Biochemist: The target is a transposase DDE domain-containing protein from Hymenobacteraceae, possibly just one domain of it, and the binder is an 88-residue minibinder.

Target sequence: MDYSRAILSGTRSLLNQHFGTTDFKASTLDGLHLQTAVAVCHLLRNNLSKLLQILYRIDVDEQKVKKVMTCQTTAEVAENMAHLIIKRELQKVQTRFMYNRQN

Starting binder: MSEKEKKEFIKRQKKIDSKRLDRLEKKVKSLSKNDESEKFLAKRFSAIVKSLKKELKKIDDIDDNSEKVKILKDLKEQLRFVAKLLKP

Predicted starting complex, target first:
Amino acid sequence: MDYSRAILSGTRSLLNQHFGTTDFKASTLDGLHLQTAVAVCHLLRNNLSKLLQILYRIDVDEQKVKKVMTCQTTAEVAENMAHLIIKRELQKVQTRFMYNRQN
Amino acid sequence: MSEKEKKEFIKRQKKIDSKRLDRLEKKVKSLSKNDESEKFLAKRFSAIVKSLKKELKKIDDIDDNSEKVKILKDLKEQLRFVAKLLKP
Repeated sequence: MDYSRAILSGTRSLLNQHFGTTDFKASTLDGLHLQTAVAVCHLLRNNLSKLLQILYRIDVDEQKVKKVMTCQTTAEVAENMAHLIIKRELQKVQTRFMYNRQN
Repeated sequence: MSEKEKKEFIKRQKKIDSKRLDRLEKKVKSLSKNDESEKFLAKRFSAIVKSLKKELKKIDDIDDNSEKVKILKDLKEQLRFVAKLLKP
């Protein structure tokens, strides 16, 4: 498995783990971003407590979350929050991949 | 965790989480609403505090102390996260 596919697969796996689902199946980061935005939008409307759980478990920057929550619409909040989520999950996968190559 | 340790944790943590929720609710109610972005923020934080209060109340309907401990540990972390969000 090459680097790009490994990173994508790892990111997809972490998203499924943290959201508690198997529904993240996209084959591109843009696709994962869209799927994440849809999931976040649903949680913003229907289960804020679960969204908070996901955010602290992923370890998203709190001040960036606060700024995203100033957006006018739920869709804008979800899009921007999905970006924060994907960025953080991707960082963790990249760090793990780099660490494992050194060992 | 023994049943004794679970009961002690539940009693103590319920009080702590309840007091934290009351303080967060007051902070949210004091947020400025003079500007549209702060209105959106205040509404979302108000909904968050309401959601977390519902989570704390679920404890009253649960018999299993292990489940109560899990909910209270999750709530503790959620409250810490919200407190960080509300810092200037």

Where do they meet?

Structural biologist: The site is a mostly helical surface running from target Asn47 to Val77, with a loop at Cys71 to Thr73. The binder lays its second and third helices against it. All structures and outcomes here are computed, and none has been checked by experiment. Each step is compared with the template, meaning the best design so far.

Biochemist: My budget only covers substitutions that improve binding. Does Lys84Phe qualify?

Structural biologist: It doesn't; predicted binding falls sharply. Binder Lys84, on the third helix, forms a salt bridge with target Glu62, and its backbone hydrogen-bonds to target Gln63. Phenylalanine yields no reliable bound structure, perhaps because a bulky, uncharged ring is a poor partner for that carboxylate.

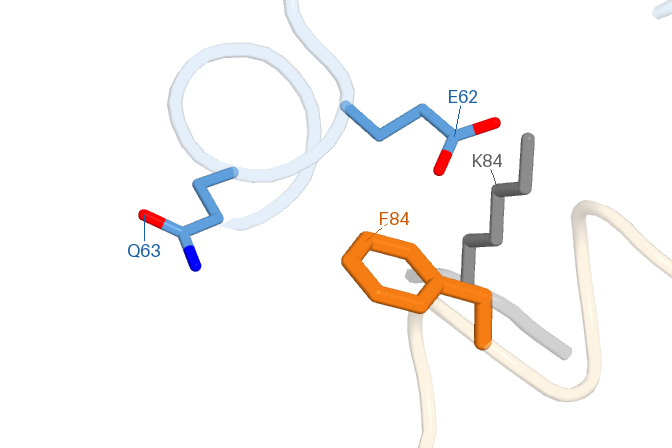
Lys84Phe near target Glu62 and Gln63, with the old side chain gray, the new one orange and target residues blue. Only one of the repeated predictions is pictured each time, with dashes for its possible hydrogen bonds; the text counts only contacts that most of the models share.

Biochemist: What is the expected effect of Ala47Met?

Structural biologist: It is expected to weaken binding. On the binder's second helix, alanine and methionine alike only graze target Leu48, so the longer chain gains nothing. Binder Gln78 also loses contact with target Tyr56, though the local contacts don't explain the decline.

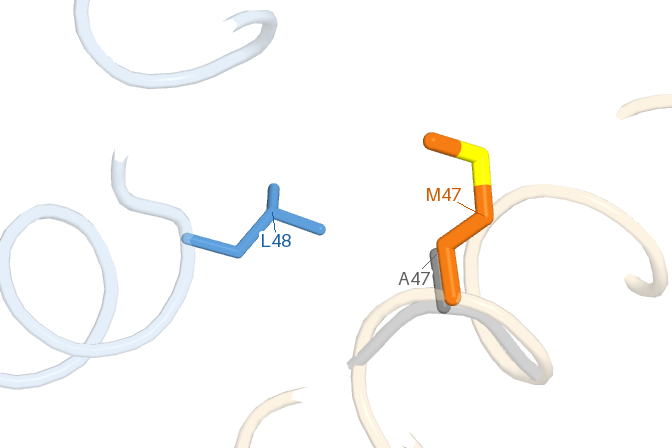
Ala47Met beside target Leu48.

Biochemist: Is Leu41Val a good idea or a bad one?

Structural biologist: A bad one; predicted affinity drops steeply. Binder Leu41, on the second helix, rests against target Lys66, Met69 and Thr70. With valine, the binder cannot be placed with confidence. Branching close to the backbone probably spoils the fit, and valine also favors helices less than leucine does.

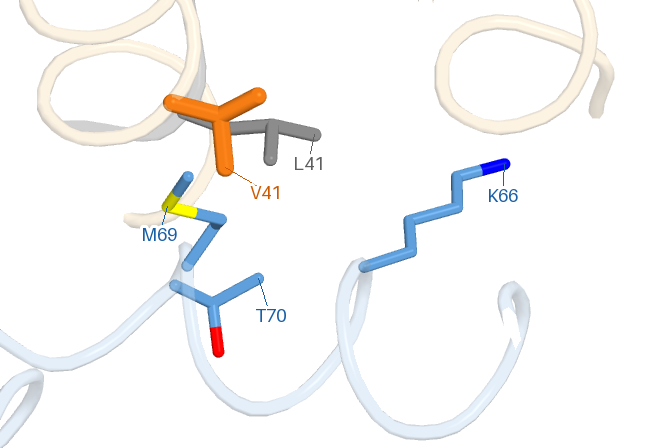
Leu41Val with target Lys66, Met69 and Thr70.

Biochemist: Does Glu77Ile earn a place in the budget?

Structural biologist: It does; predicted binding rises greatly, and this becomes the template. Both side chains lie against target Tyr56 from the third helix, but isoleucine offers the ring a nonpolar surface, which likely suits it better than a carboxylate. The gain comes despite binder Asp74 losing its salt bridge to target Arg57, and binder Gln78 its contact with that tyrosine.

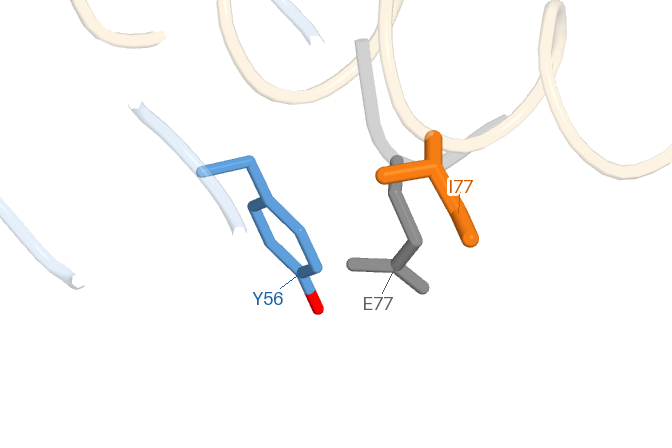
Glu77Ile against target Tyr56.

Biochemist: What should I expect from Leu41Ile?

Structural biologist: Much weaker predicted binding. Leucine's packing on target Lys66, Met69 and Thr70 again gives way to an uncertain placement. Isoleucine has leucine's size but branches at the beta carbon, like valine, so shape seems to matter here beyond hydrophobicity.

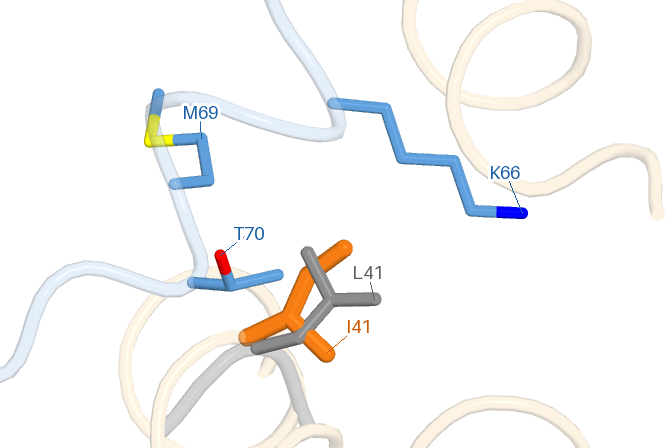
Leu41Ile with target Lys66, Met69 and Thr70.

Biochemist: Leu86Asp: good idea or bad?

Structural biologist: Bad; modelled affinity plunges, and no dependable complex emerges. Binder Leu86 only brushes target Lys66, so interface contacts don't account for this. The leucine may support the binder's own fold at the end of the third helix, where a negative charge would also oppose the helix dipole.

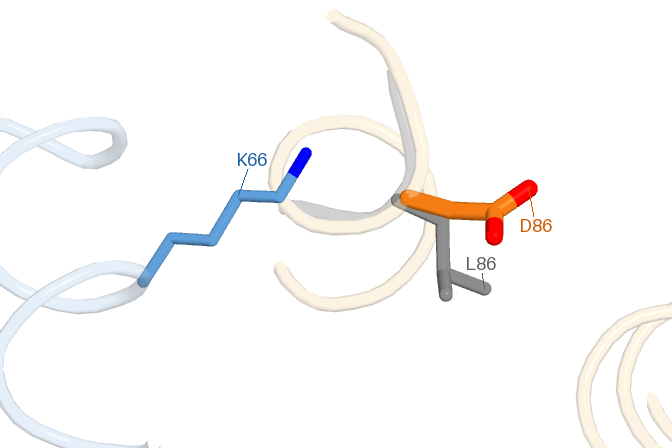
Leu86Asp near target Lys66.

Biochemist: Would Arg44Asn qualify as an improvement?

Structural biologist: No, predicted binding goes down a long way. From the second helix, binder Arg44 hydrogen-bonds to the backbone of target Met69, Cys71 and Gln72 and packs against target Met69 and Val77. Asparagine keeps the Met69 and Cys71 bonds but loses Gln72 and Val77, presumably for lack of reach. Binder Ile48 and Leu52 also lose some packing.

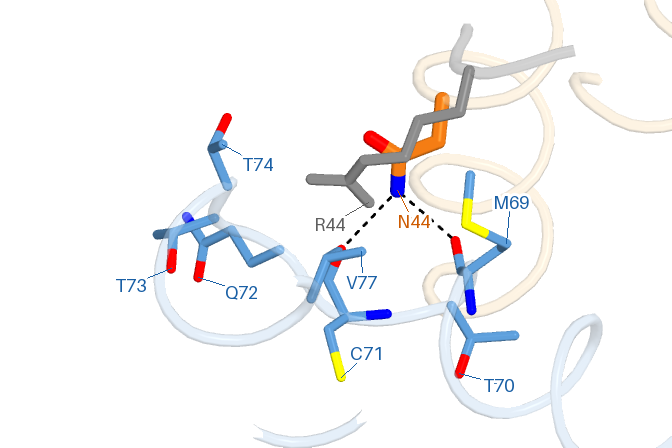
Arg44Asn with target Met69 through Thr74, and Val77.

Biochemist: How is Leu85His expected to affect binding?

Structural biologist: It is expected to diminish it severely. Binder Leu85, late in the third helix, nestles against target Glu62 and Val65 while its backbone bonds to target Lys66. Histidine leaves the binding arrangement unresolved. A flat, polar ring probably cannot replace leucine's hydrophobic fit against the valine.

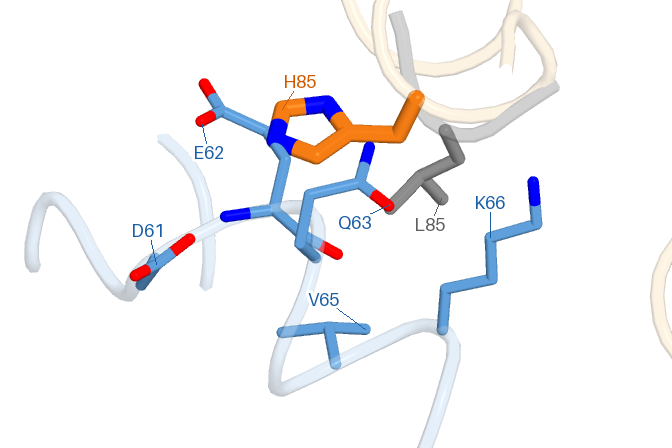
Leu85His laid onto the earlier design's pose, with target Asp61, Glu62, Gln63, Val65 and Lys66.

Biochemist: Is Ser51Phe a good move?

Structural biologist: No, computed affinity drops heavily. Binder Ser51, on the second helix, sits against target Leu48, whereas phenylalanine meets target Ser49. Binder Gln78 gains contact with target Gln53, but binder Ile48 leaves target Met69, and binder Leu52 leaves target Ser49 and Leu52. The ring seems to wedge the neighboring surfaces apart.

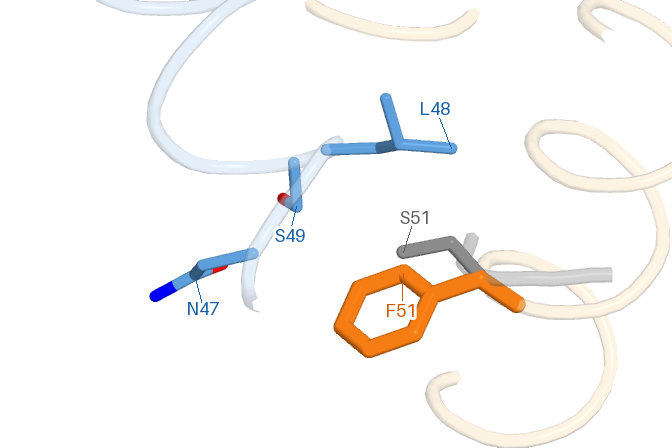
Ser51Phe with target Asn47, Leu48 and Ser49.

Biochemist: Is Phe40Ile worth paying for?

Structural biologist: It isn't; predicted binding goes down. Binder Phe40, on the second helix, covers target Thr70, Cys71 and Gln72, and isoleucine misses the cysteine. Binder Arg44 also loses target Val77, and binder Phe45 loses target Met69. A new contact between binder Gln78 and target Gln53 apparently doesn't compensate.

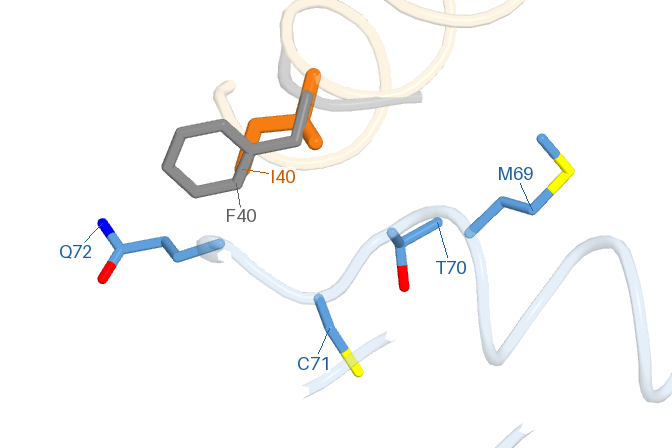
Phe40Ile with target Met69, Thr70, Cys71 and Gln72.

Biochemist: And the expected effect of Phe40Asn?

Structural biologist: It is expected to enhance binding, and it joins Ile77 in the template. Asparagine gives up phenylalanine's contact with target Gln72, keeps target Thr70 and Cys71, and adds a hydrogen bond to the Thr70 backbone. Neither hydrophobic side chain can make that bond, which may explain the gain, even as binder Ile48 loses target Met69.

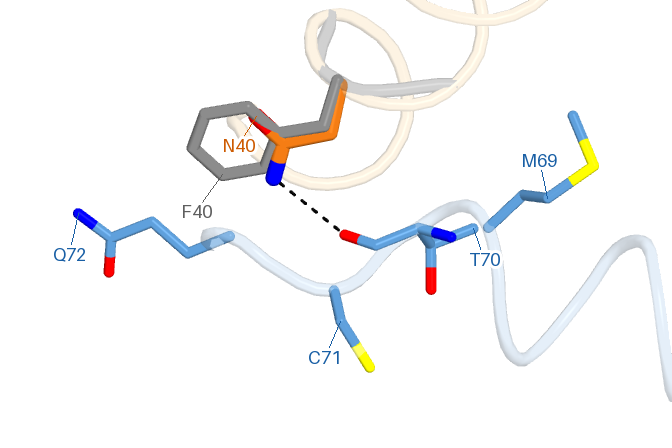
Phe40Asn with target Met69, Thr70, Cys71 and Gln72.

Biochemist: Good idea or bad: Gln78Ser?

Structural biologist: Good; predicted affinity rises, so the template takes this too. On the third helix, both residues bond to the target Ser49 backbone and touch target Leu52, but serine adds hydrogen bonds to the target Ser49 and Gln53 side chains.

Its small size may also let the helix settle closer. Binder Asp74 regains the salt bridge to target Arg57, binder Ile77 reaches target Gln53, and binder Phe81 reaches target Val65. In exchange, hydrogen bonds are lost from binder Ser51 to target Ser49 and from binder Asp74 to target Gln53.

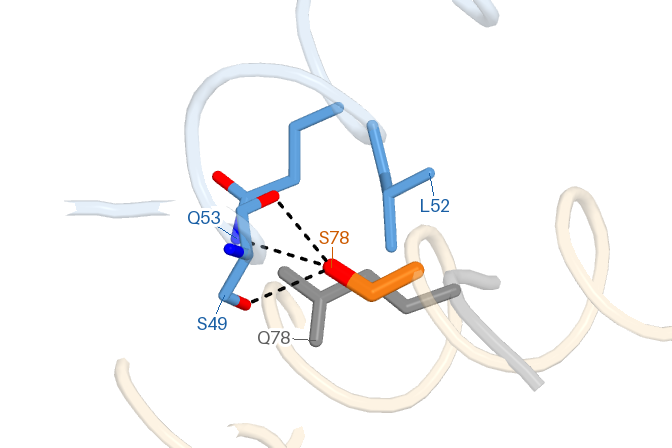
Gln78Ser with target Ser49, Leu52 and Gln53.

Biochemist: Does Lys84Arg make the budget?

Structural biologist: It doesn't; predicted binding is essentially flat, so lysine stays. Arginine keeps the packing and salt bridge with target Glu62, though binder Leu85 stops packing on target Lys66. Set beside the phenylalanine result, this suggests that either long, positive side chain serves.

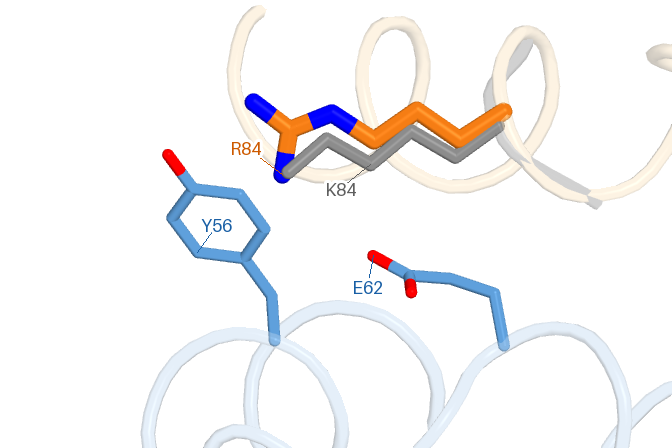
Lys84Arg with target Tyr56 and Glu62.

Biochemist: What effect should Lys87Ser have?

Structural biologist: Little or none is expected, and the template stands. Binder Lys87, in the tail beyond the third helix, bonds to target Lys66 through its backbone. Serine only skims target Gln63 and Lys66, so that bond appears dispensable.

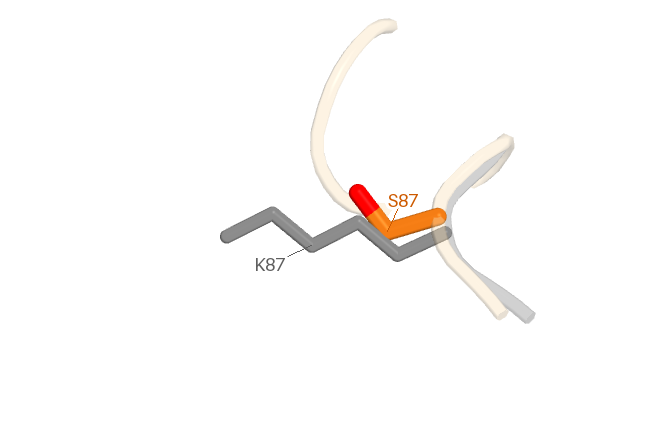
Lys87Ser, with no target residue close enough to be drawn.

Biochemist: Is Ser37Glu a good idea or a bad one?

Structural biologist: Neither, really; modelled binding holds steady, and serine stays. Binder Ser37, on the second helix, hardly reaches target Thr70. Glutamate packs against it and forms a salt bridge with target Lys67, but the bridge between binder Lys84 and target Glu62 disappears. The gain and loss may cancel.

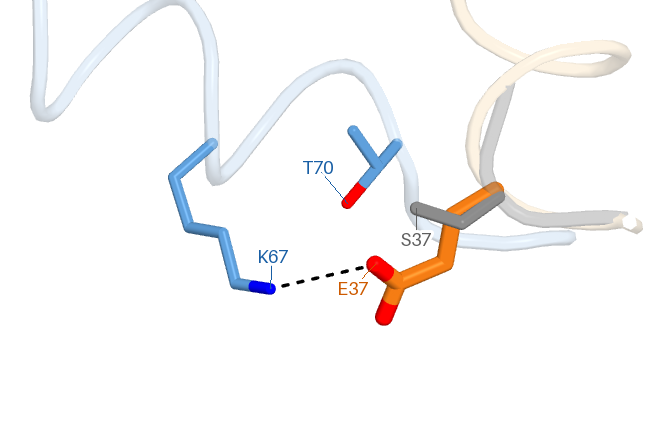
Ser37Glu with target Lys67 and Thr70.

Biochemist: Should the budget stretch to Glu55Tyr?

Structural biologist: No, predicted binding declines. Either side chain touches target Ser49 from the second helix. With tyrosine, however, binder Asp74 loses its salt bridge to target Arg57, and binder Ser78 its hydrogen bond to target Gln53. The ring may disturb the neighboring polar network.

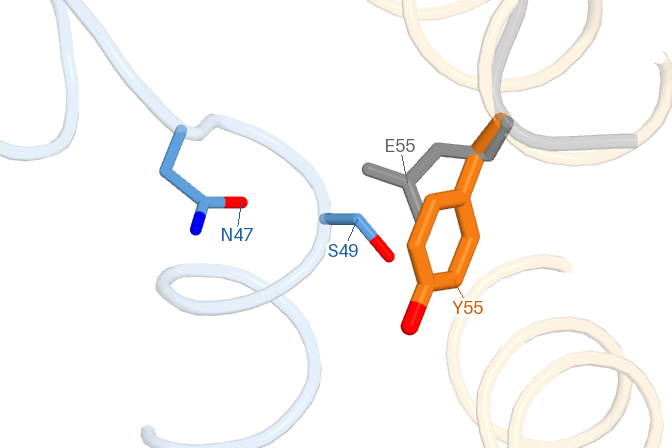
Glu55Tyr with target Asn47 and Ser49.

Biochemist: What is expected of Ser37His?

Structural biologist: No real change in predicted binding, so it isn't kept. Histidine turns serine's glancing contact with target Thr70 into proper packing. As with glutamate, extra contact at this edge seems to be worth little.

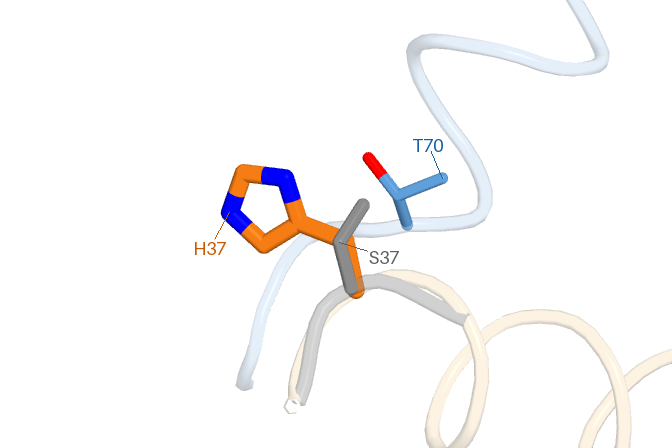
Ser37His beside target Thr70.

Biochemist: Ser46Lys: good or bad?

Structural biologist: Neither; predicted binding stays about level, and the template is unchanged. At this second-helix position, neither residue makes lasting contact with the target. Binder Ser37 picks up packing on target Thr70, again with no evident benefit.

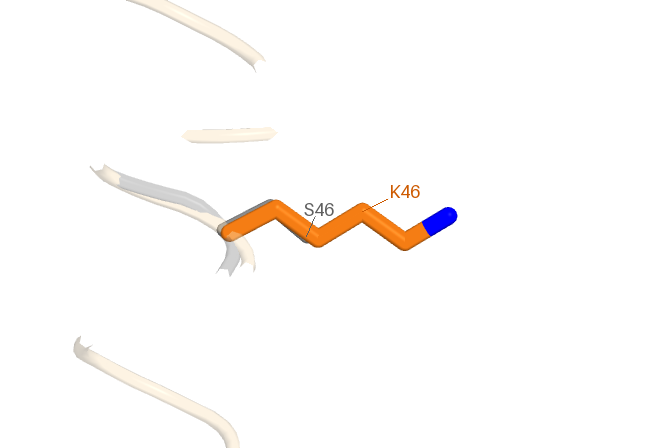
Ser46Lys, with no target residue near enough to be drawn.

Biochemist: Which design comes out best overall?

Structural biologist: The one carrying Phe40Asn+Glu77Ile+Gln78Ser. It is predicted to bind far better than the starting design, and its interface is modelled with confidence.

Final binder: MSEKEKKEFIKRQKKIDSKRLDRLEKKVKSLSKNDESEKNLAKRFSAIVKSLKKELKKIDDIDDNSEKVKILKDLKISLRFVAKLLKP

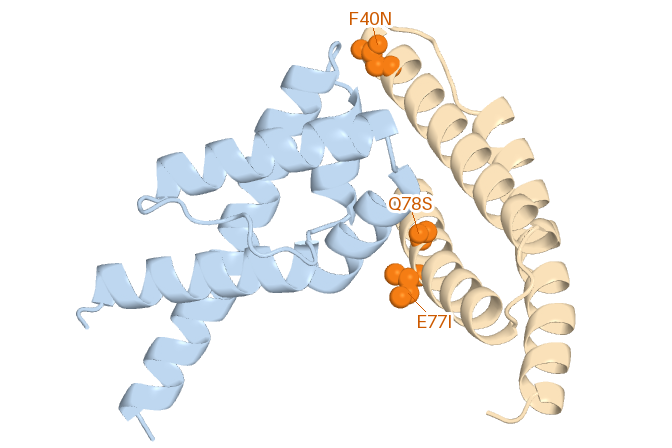
The whole final complex, with the target pale blue, the binder pale orange and the side chains that differ from the start as orange spheres.

Biochemist: So what does this target want from a binder?

Structural biologist: The predictions favor a hydrophobic center edged by well-placed polar groups. Binder Leu41 belongs against target Lys66, Met69 and Thr70, Leu85 against target Val65, and Ile77 against target Tyr56. Binder Phe45, Ile48, Leu52, Phe81 and Val82 fill out the center, mainly around target Leu52 and Met69, though no step tests them.

Among the binder's polar positions, they favor a long arginine at 44 and an asparagine at 40 to bond with the target backbone from Met69 to Gln72. Position 78 does well with a small serine facing target Ser49 and Gln53, and 84 with lysine or arginine facing target Glu62.

In the binder, they argue against beta-branching at 41, isoleucine at 40, shortening 44, methionine at 47, aromatic rings at 51, 55 and 84, histidine at 85 and aspartate at 86. Positions 37, 46 and 87 tolerate the substitutions tried but offer no predicted gain.